Designing a minibinder against SsgA

How can a small protein cover exposed aromatic and aliphatic side chains while also satisfying the charges and backbone groups beside them? That is the problem posed by this site on the sporulation and cell division protein SsgA from Wenjunlia, a mixed surface of strands and loops. All structures and effects on binding described here come from computation, not from measurement.

Target sequence: MLTAVRQAIRLEVVSTPRTAVPITAELCYLPEEPYSVHIHLPPATPLGTGTRWTFSRDLLGAGLGRSSHLDGVWIWPVPPEHTRIALEDPDGTVLLQADSSDLLRFLDRSYAAVPAGSERHHGHSAPDRRPGP

Starting binder, 77 residues: MVKIEELEEVLELIEDEEEREEAKEAVENGDAAEFWIDENVQVVIMPNGVLFFITENKKGRFHTAKTLEEVKEYLEQ

Predicted starting complex, target first:
Amino acid sequence: MLTAVRQAIRLEVVSTPRTAVPITAELCYLPEEPYSVHIHLPPATPLGTGTRWTFSRDLLGAGLGRSSHLDGVWIWPVPPEHTRIALEDPDGTVLLQADSSDLLRFLDRSYAAVPAGSERHHGHSAPDRRPGP
Amino acid sequence: MVKIEELEEVLELIEDEEEREEAKEAVENGDAAEFWIDENVQVVIMPNGVLFFITENKKGRFHTAKTLEEVKEYLEQ
Repeated sequence: MLTAVRQAIRLEVVSTPRTAVPITAELCYLPEEPYSVHIHLPPATPLGTGTRWTFSRDLLGAGLGRSSHLDGVWIWPVPPEHTRIALEDPDGTVLLQADSSDLLRFLDRSYAAVPAGSERHHGHSAPDRRPGP
Repeated sequence: MVKIEELEEVLELIEDEEEREEAKEAVENGDAAEFWIDENVQVVIMPNGVLFFITENKKGRFHTAKTLEEVKEYLEQ
């Protein structure tokens, strides 16, 4: 039984040209959800109570190196040391910035727990990958 | 990928020539270029697309457009 990977991370919520609000959030990786990562905001944030997003782990990894997009989540590097994440949902888009090294450290821990290519062995609903006839 | 014609049109939104050239160079090098149009619209030009984040009075959320035409339609509303 593998333990969840949790990491406190300082983020900035970008809201206007002059306003970026620092918050502390939690990044979480659950081996039983092996393809996903989660960002959980504390209860009293500028964005509302208890906000949580889930998106692809591989998207986060790709976004550290180049602009990347999947399912309403955009991630791109802002050299030399930052990464931007845009999260689309029905109420509008949230724009976050994090230190790239913090995201990389979280990803390294997540891949140490469940290596890339091993994800299918950990989910309760892992797809059958065997070829048909 | 951002088309050359679309890239040039979006770059013309940058009034300062030095900033415009820096943005063009960044995108040609495979990087993102970010700038604001006045107080309300952030533009992010990436090799794989353009995003327009339009400030709304919705507690730190943006309306997002993917083309300059969408921005114009939204602002003329």

Each variant is made from the incumbent, the best design so far, and compared with it. Replacements are always in the binder, and SsgA residues are marked as the target's.

1. Q: What follows from Gln42 to Leu in strand 2 and Glu56 to Arg in strand 3? A: Predicted binding is improved, and this variant becomes the incumbent. Position 42 remains peripheral, grazing target Leu95. Glu56 had no lasting partner, whereas Arg56 hydrogen-bonds to the backbone of target Asp91. A positive charge plausibly suits this acidic loop, though neither replacement is tested alone.

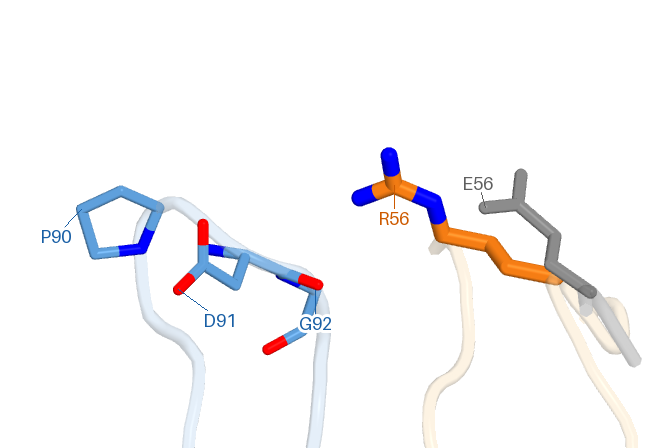
Glu56 to Arg near target Pro90, Asp91 and Gly92, with the old side chain gray, the new one orange and target residues blue. Each close-up shows one of several predicted models, with close polar atoms joined by dashes; a bond that most other predictions lack is treated as absent in the text.

2. Q: How do Phe53 to Ile and Arg56 to Leu, both in strand 3, fare? A: They are predicted to impair binding and are discarded. Phe53 lay against target Trp76, Ala86 and Thr93, contacts that the smaller Ile does not keep. Leu56 cannot offer arginine's hydrogen bond to target Asp91. Either loss could be responsible.

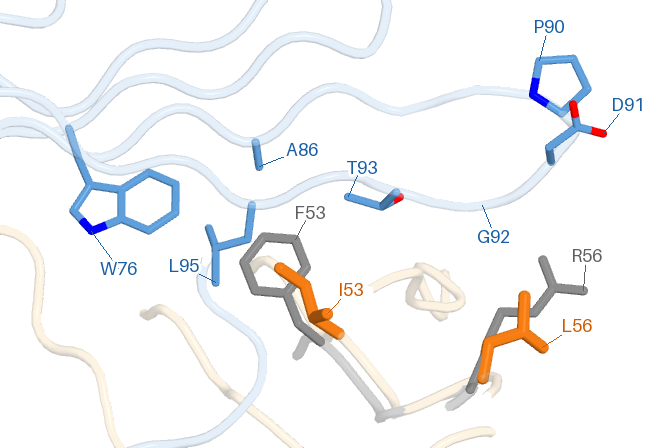
Phe53 to Ile and Arg56 to Leu, with target Trp76, Ala86, Asp91 and Thr93.

3. Q: What about Trp36 to Ser in strand 1 with Thr64 to Ile in strand 4? A: The pair is predicted to improve binding, and both are carried forward. Trp36 covered target Thr16 and Pro17. Ser36 only brushes the proline, but binder Leu42 now meets it and binder Phe62 reaches target Thr16. Ile64 trades a hydrogen bond to target Thr93 for nonpolar contact with that residue and target Glu88.

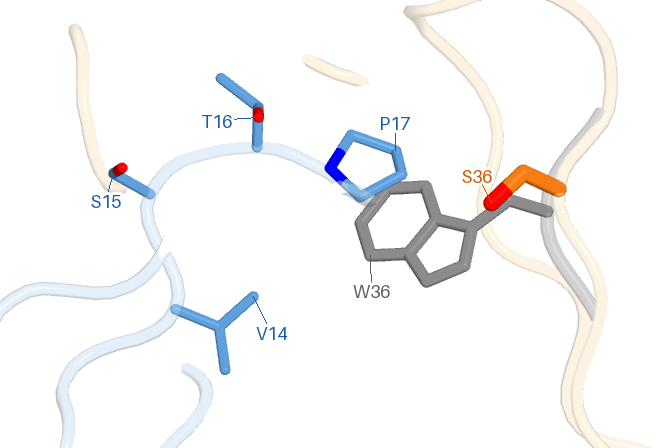
Trp36 to Ser beside target Val14, Ser15, Thr16 and Pro17.

4. Q: What does the reversal Ile64 to Thr do alone? A: Predicted binding is essentially unchanged, so Ile64 stays. The hydrogen bond to target Thr93 returns, and binder Lys66 forms a salt bridge with target Glu88. This suggests that the previous gain came mainly from replacing Trp36, perhaps by letting its neighbours settle closer.

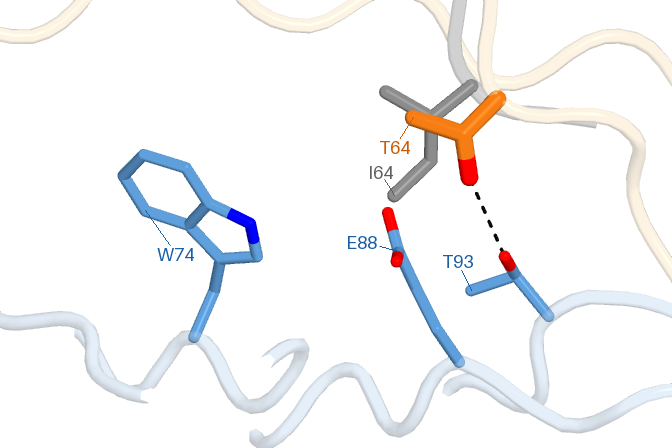
Ile64 to Thr, with target Trp74, Glu88 and Thr93.

5. Q: What comes of Glu39 to Ser in a loop and Met46 to Phe in strand 2? A: Predicted binding stays about level, and the incumbent stands. Either residue at 39 merely skims the target around Pro17. Phe46 rests against target Ser67 and Trp76 as methionine did, so the ring finds no new partner.

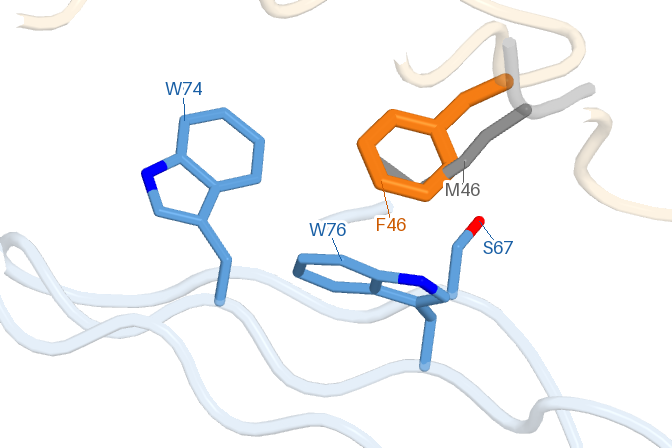
Met46 to Phe, with target Ser67, Trp74 and Trp76.

6. Q: And Lys58 to His in a loop with Phe62 to His in strand 4? A: Predicted binding is effectively unchanged, and neither is kept. His58 makes only glancing contact with target Ser15. His62 gives up phenylalanine's contacts with target Thr16 and Leu95, but touches target Ser15 and hydrogen-bonds to the backbone of target Val14. Its backbone pairing with target Thr93 survives, so polar gains may offset nonpolar losses.

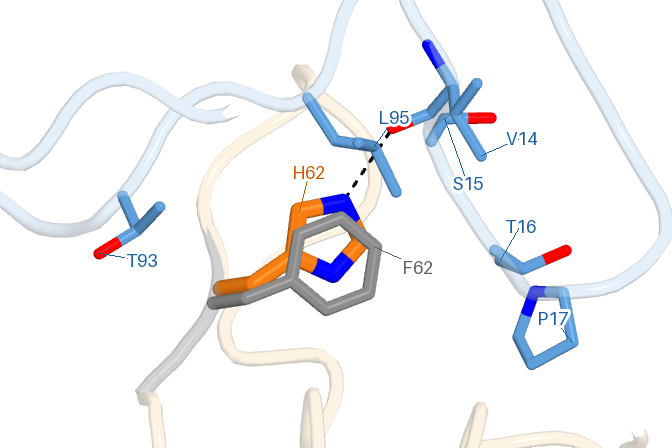
Phe62 to His, with target Val14, Ser15, Thr16, Thr93 and Leu95.

7. Q: What is the effect of the loop replacement Ala32 to Asp? A: It leaves predicted binding about the same and is not adopted. Both side chains sit at the fringe of target Trp76 and Pro77, where a charge seems tolerated. Binder Glu34 loses its hydrogen bond to target Trp76 without evident net cost.

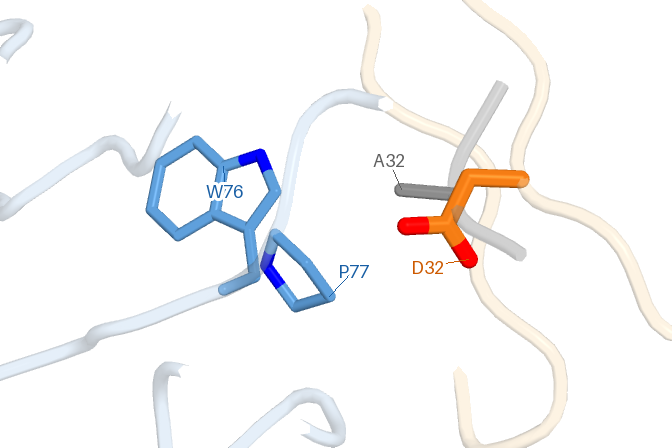
Ala32 to Asp beside target Trp76 and Pro77.

8. Q: How does Glu34 to Ala in strand 1 fare alongside Leu42 to Ile? A: Predicted binding is reduced, so the incumbent remains. Ala34 loses both the salt bridge to target Arg84 and the hydrogen bond to target Trp76, and binder Arg56 lets go of target Asp91. Since Ile42 still meets target Pro17, the missing carboxylate is the likelier cause.

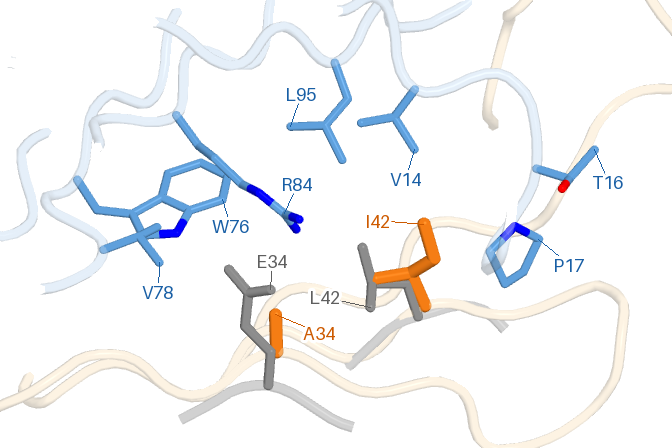
Leu42 to Ile and Glu34 to Ala, with target Pro17, Trp76 and Arg84.

9. Q: What happens with Glu34 to Tyr and, in strand 4, Arg61 to Lys? A: The pair is predicted to impair binding severely and is dropped. In the incumbent, Glu34 pairs with target Arg84, while Arg61 pairs with target Asp89 and hydrogen-bonds to the backbones of target Leu47 and Gly92. The variant cannot be placed reliably on the target, so it has no contacts to interpret.

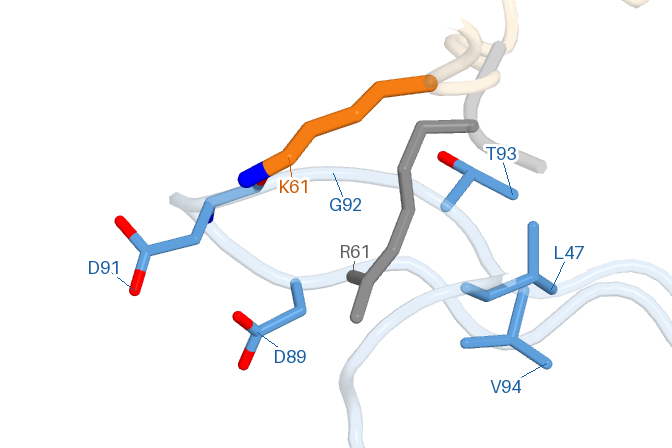
Arg61 to Lys, with target Leu47, Asp89, Asp91 and Gly92.

10. Q: What if Arg61 to Lys accompanies Ser36 to Leu? A: Predicted binding is virtually unchanged, and the variant is set aside. Leu36 leans on target Pro17 and Arg18. Lys61 lacks arginine's backbone hydrogen bonds but forms salt bridges with target Asp89 and Asp91. Its tolerance here points to Tyr34, bulky and uncharged, as the main problem in the preceding variant.

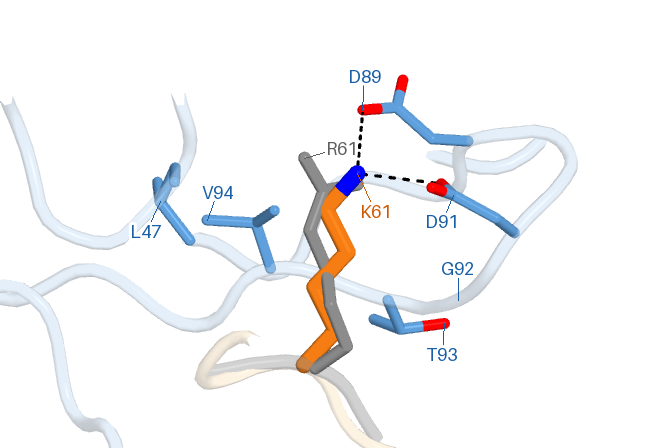
Arg61 to Lys, with target Asp89, Asp91, Gly92 and Val94.

11. Q: What results from Leu51 to Trp in strand 3 with Lys58 to Asn? A: Predicted binding is reduced, and both are rejected. Leu51 touched target Trp74 and Trp76, whereas Trp51 keeps only the former. Binder Arg61 also loses its hydrogen bond to target Gly92. Asn58 hardly reaches target Asp91, so an oversized ring at 51 is the more plausible explanation.

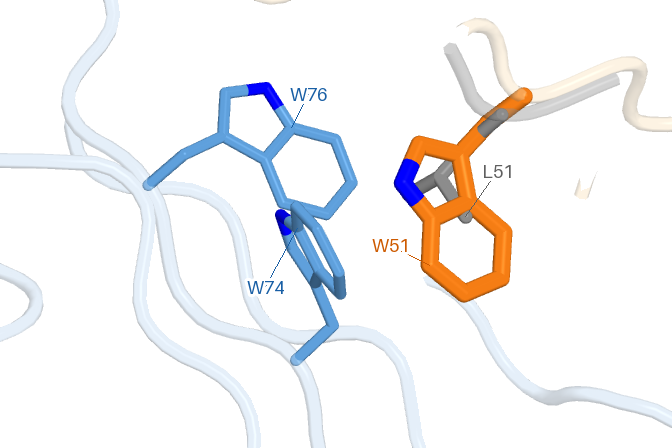
Leu51 to Trp beside target Trp74 and Trp76.

12. Q: How about the loop replacement Pro47 to Tyr with Arg61 to Leu? A: Predicted binding shows little change, so the incumbent holds. Tyr47 lies against target Arg66 and Ser67, where proline made scant contact. Leu61 forfeits the salt bridge and hydrogen bonds but nestles against target Pro46, Leu47 and Gly92. The new nonpolar contacts may compensate.

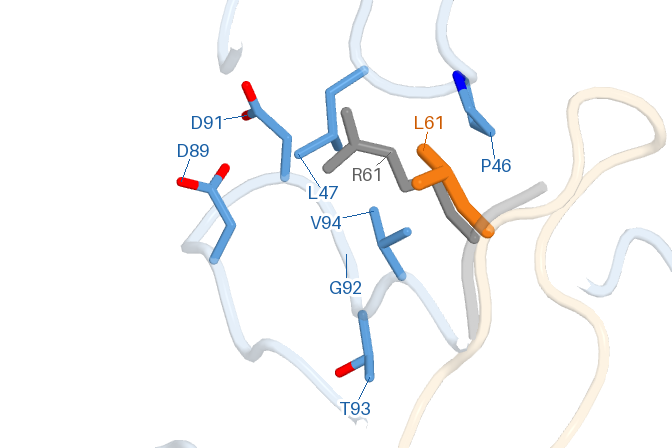
Arg61 to Leu, with target Pro46, Leu47, Asp89 and Gly92.

13. Q: What do Val44 to Glu in strand 2 and Lys58 to Thr bring? A: Predicted binding is about unchanged, and neither goes forward. Glu44 keeps valine's contact with target Trp76, adding a hydrogen bond to it and a salt bridge to target Arg84. However, binder Glu34 loses its bond to that tryptophan and binder Arg56 its bond to target Asp91, so gains and losses may cancel. Thr58 finds no regular partner.

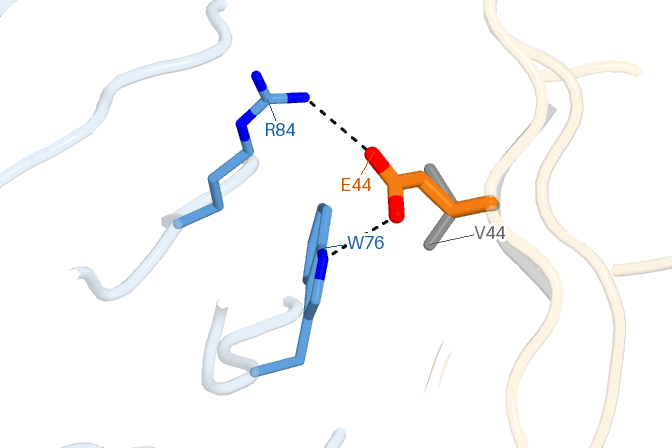
Val44 to Glu, with target Trp76 and Arg84.

14. Q: What follows from Met1 to Phe at the N-terminus with Ile64 to Lys? A: Predicted binding hardly moves, and the incumbent is retained. Phe1 touches target Trp74 just as methionine did. Lys64 leaves target Thr93, reaches the same tryptophan and forms a salt bridge with target Glu88, apparently an even exchange.

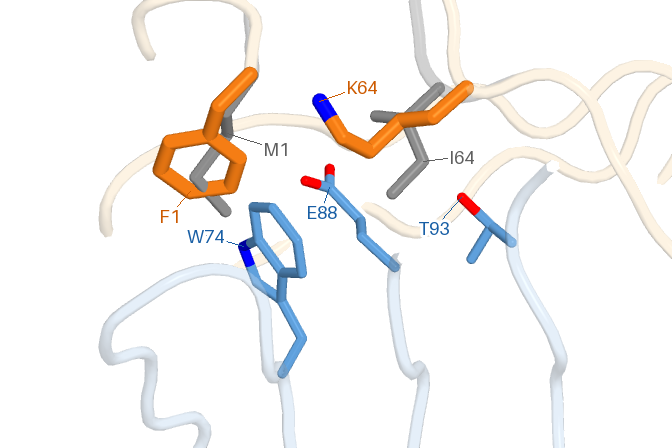
Ile64 to Lys and Met1 to Phe, with target Trp74, Glu88 and Thr93.

15. Q: What does Met1 to Tyr do alone? A: It is predicted to improve binding and gives a new incumbent. Tyr1 keeps the contact with target Trp74 and extends to target His69, while binder Asn48 settles against target Ser67. A ring with a polar tip may suit this partly polar edge, since Phe1 showed no contact with the histidine.

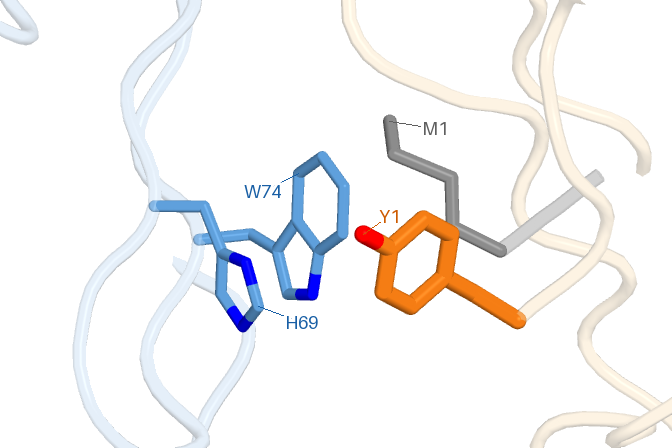
Met1 to Tyr beside target His69 and Trp74.

16. Q: How does Tyr1 to Trp fare with Glu39 to Ser? A: The pair is predicted to impair binding, so Tyr1 and Glu39 stay. Trp1 still touches target His69 and Trp74, and Ser39 remains marginal, though binder Asn48 fits less snugly against target Ser67. Ser39 appeared in a neutral variant earlier, which casts suspicion on Trp1, but the contacts explain little.

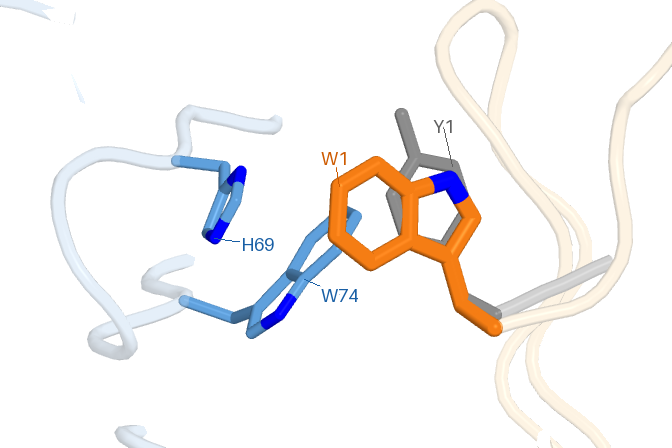
Tyr1 to Trp beside target His69 and Trp74.

The best design overall is variant 15, carrying Met1 to Tyr, Trp36 to Ser, Gln42 to Leu, Glu56 to Arg and Thr64 to Ile. Its predicted binding is greatly improved over the start, and its interface is modelled with confidence.

Final binder: YVKIEELEEVLELIEDEEEREEAKEAVENGDAAEFSIDENVLVVIMPNGVLFFITRNKKGRFHIAKTLEEVKEYLEQ

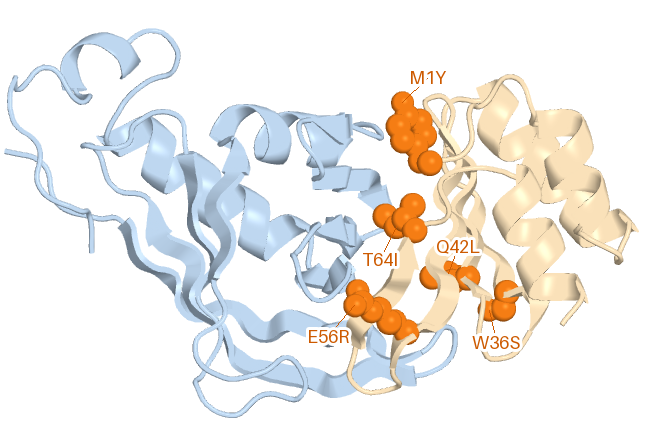
The whole final complex, with the target pale blue, the binder pale orange and side chains that differ from the start as orange spheres.

What does this target want from a binder? The predictions favor covering target Trp74 and Trp76 with binder Met46, Leu51 and Phe53, and extending that cover to target His69 with Tyr1. They favor a carboxylate at binder position 34 facing target Arg84, and Arg56 beside the target's acidic loop at Asp91. Near target Pro17, they favor a small or medium side chain at 36, with Leu42 alongside. Binder position 62 pairs its backbone with target Thr93 using either Phe or His, while 61 and 64 accept both charged and nonpolar residues in the combinations tried.

The predictions argue against Ala or Tyr at 34, against giving up Phe53 and Arg56 together, and against tryptophan at 1, 36 or 51, although each of these warnings is inferred from paired replacements.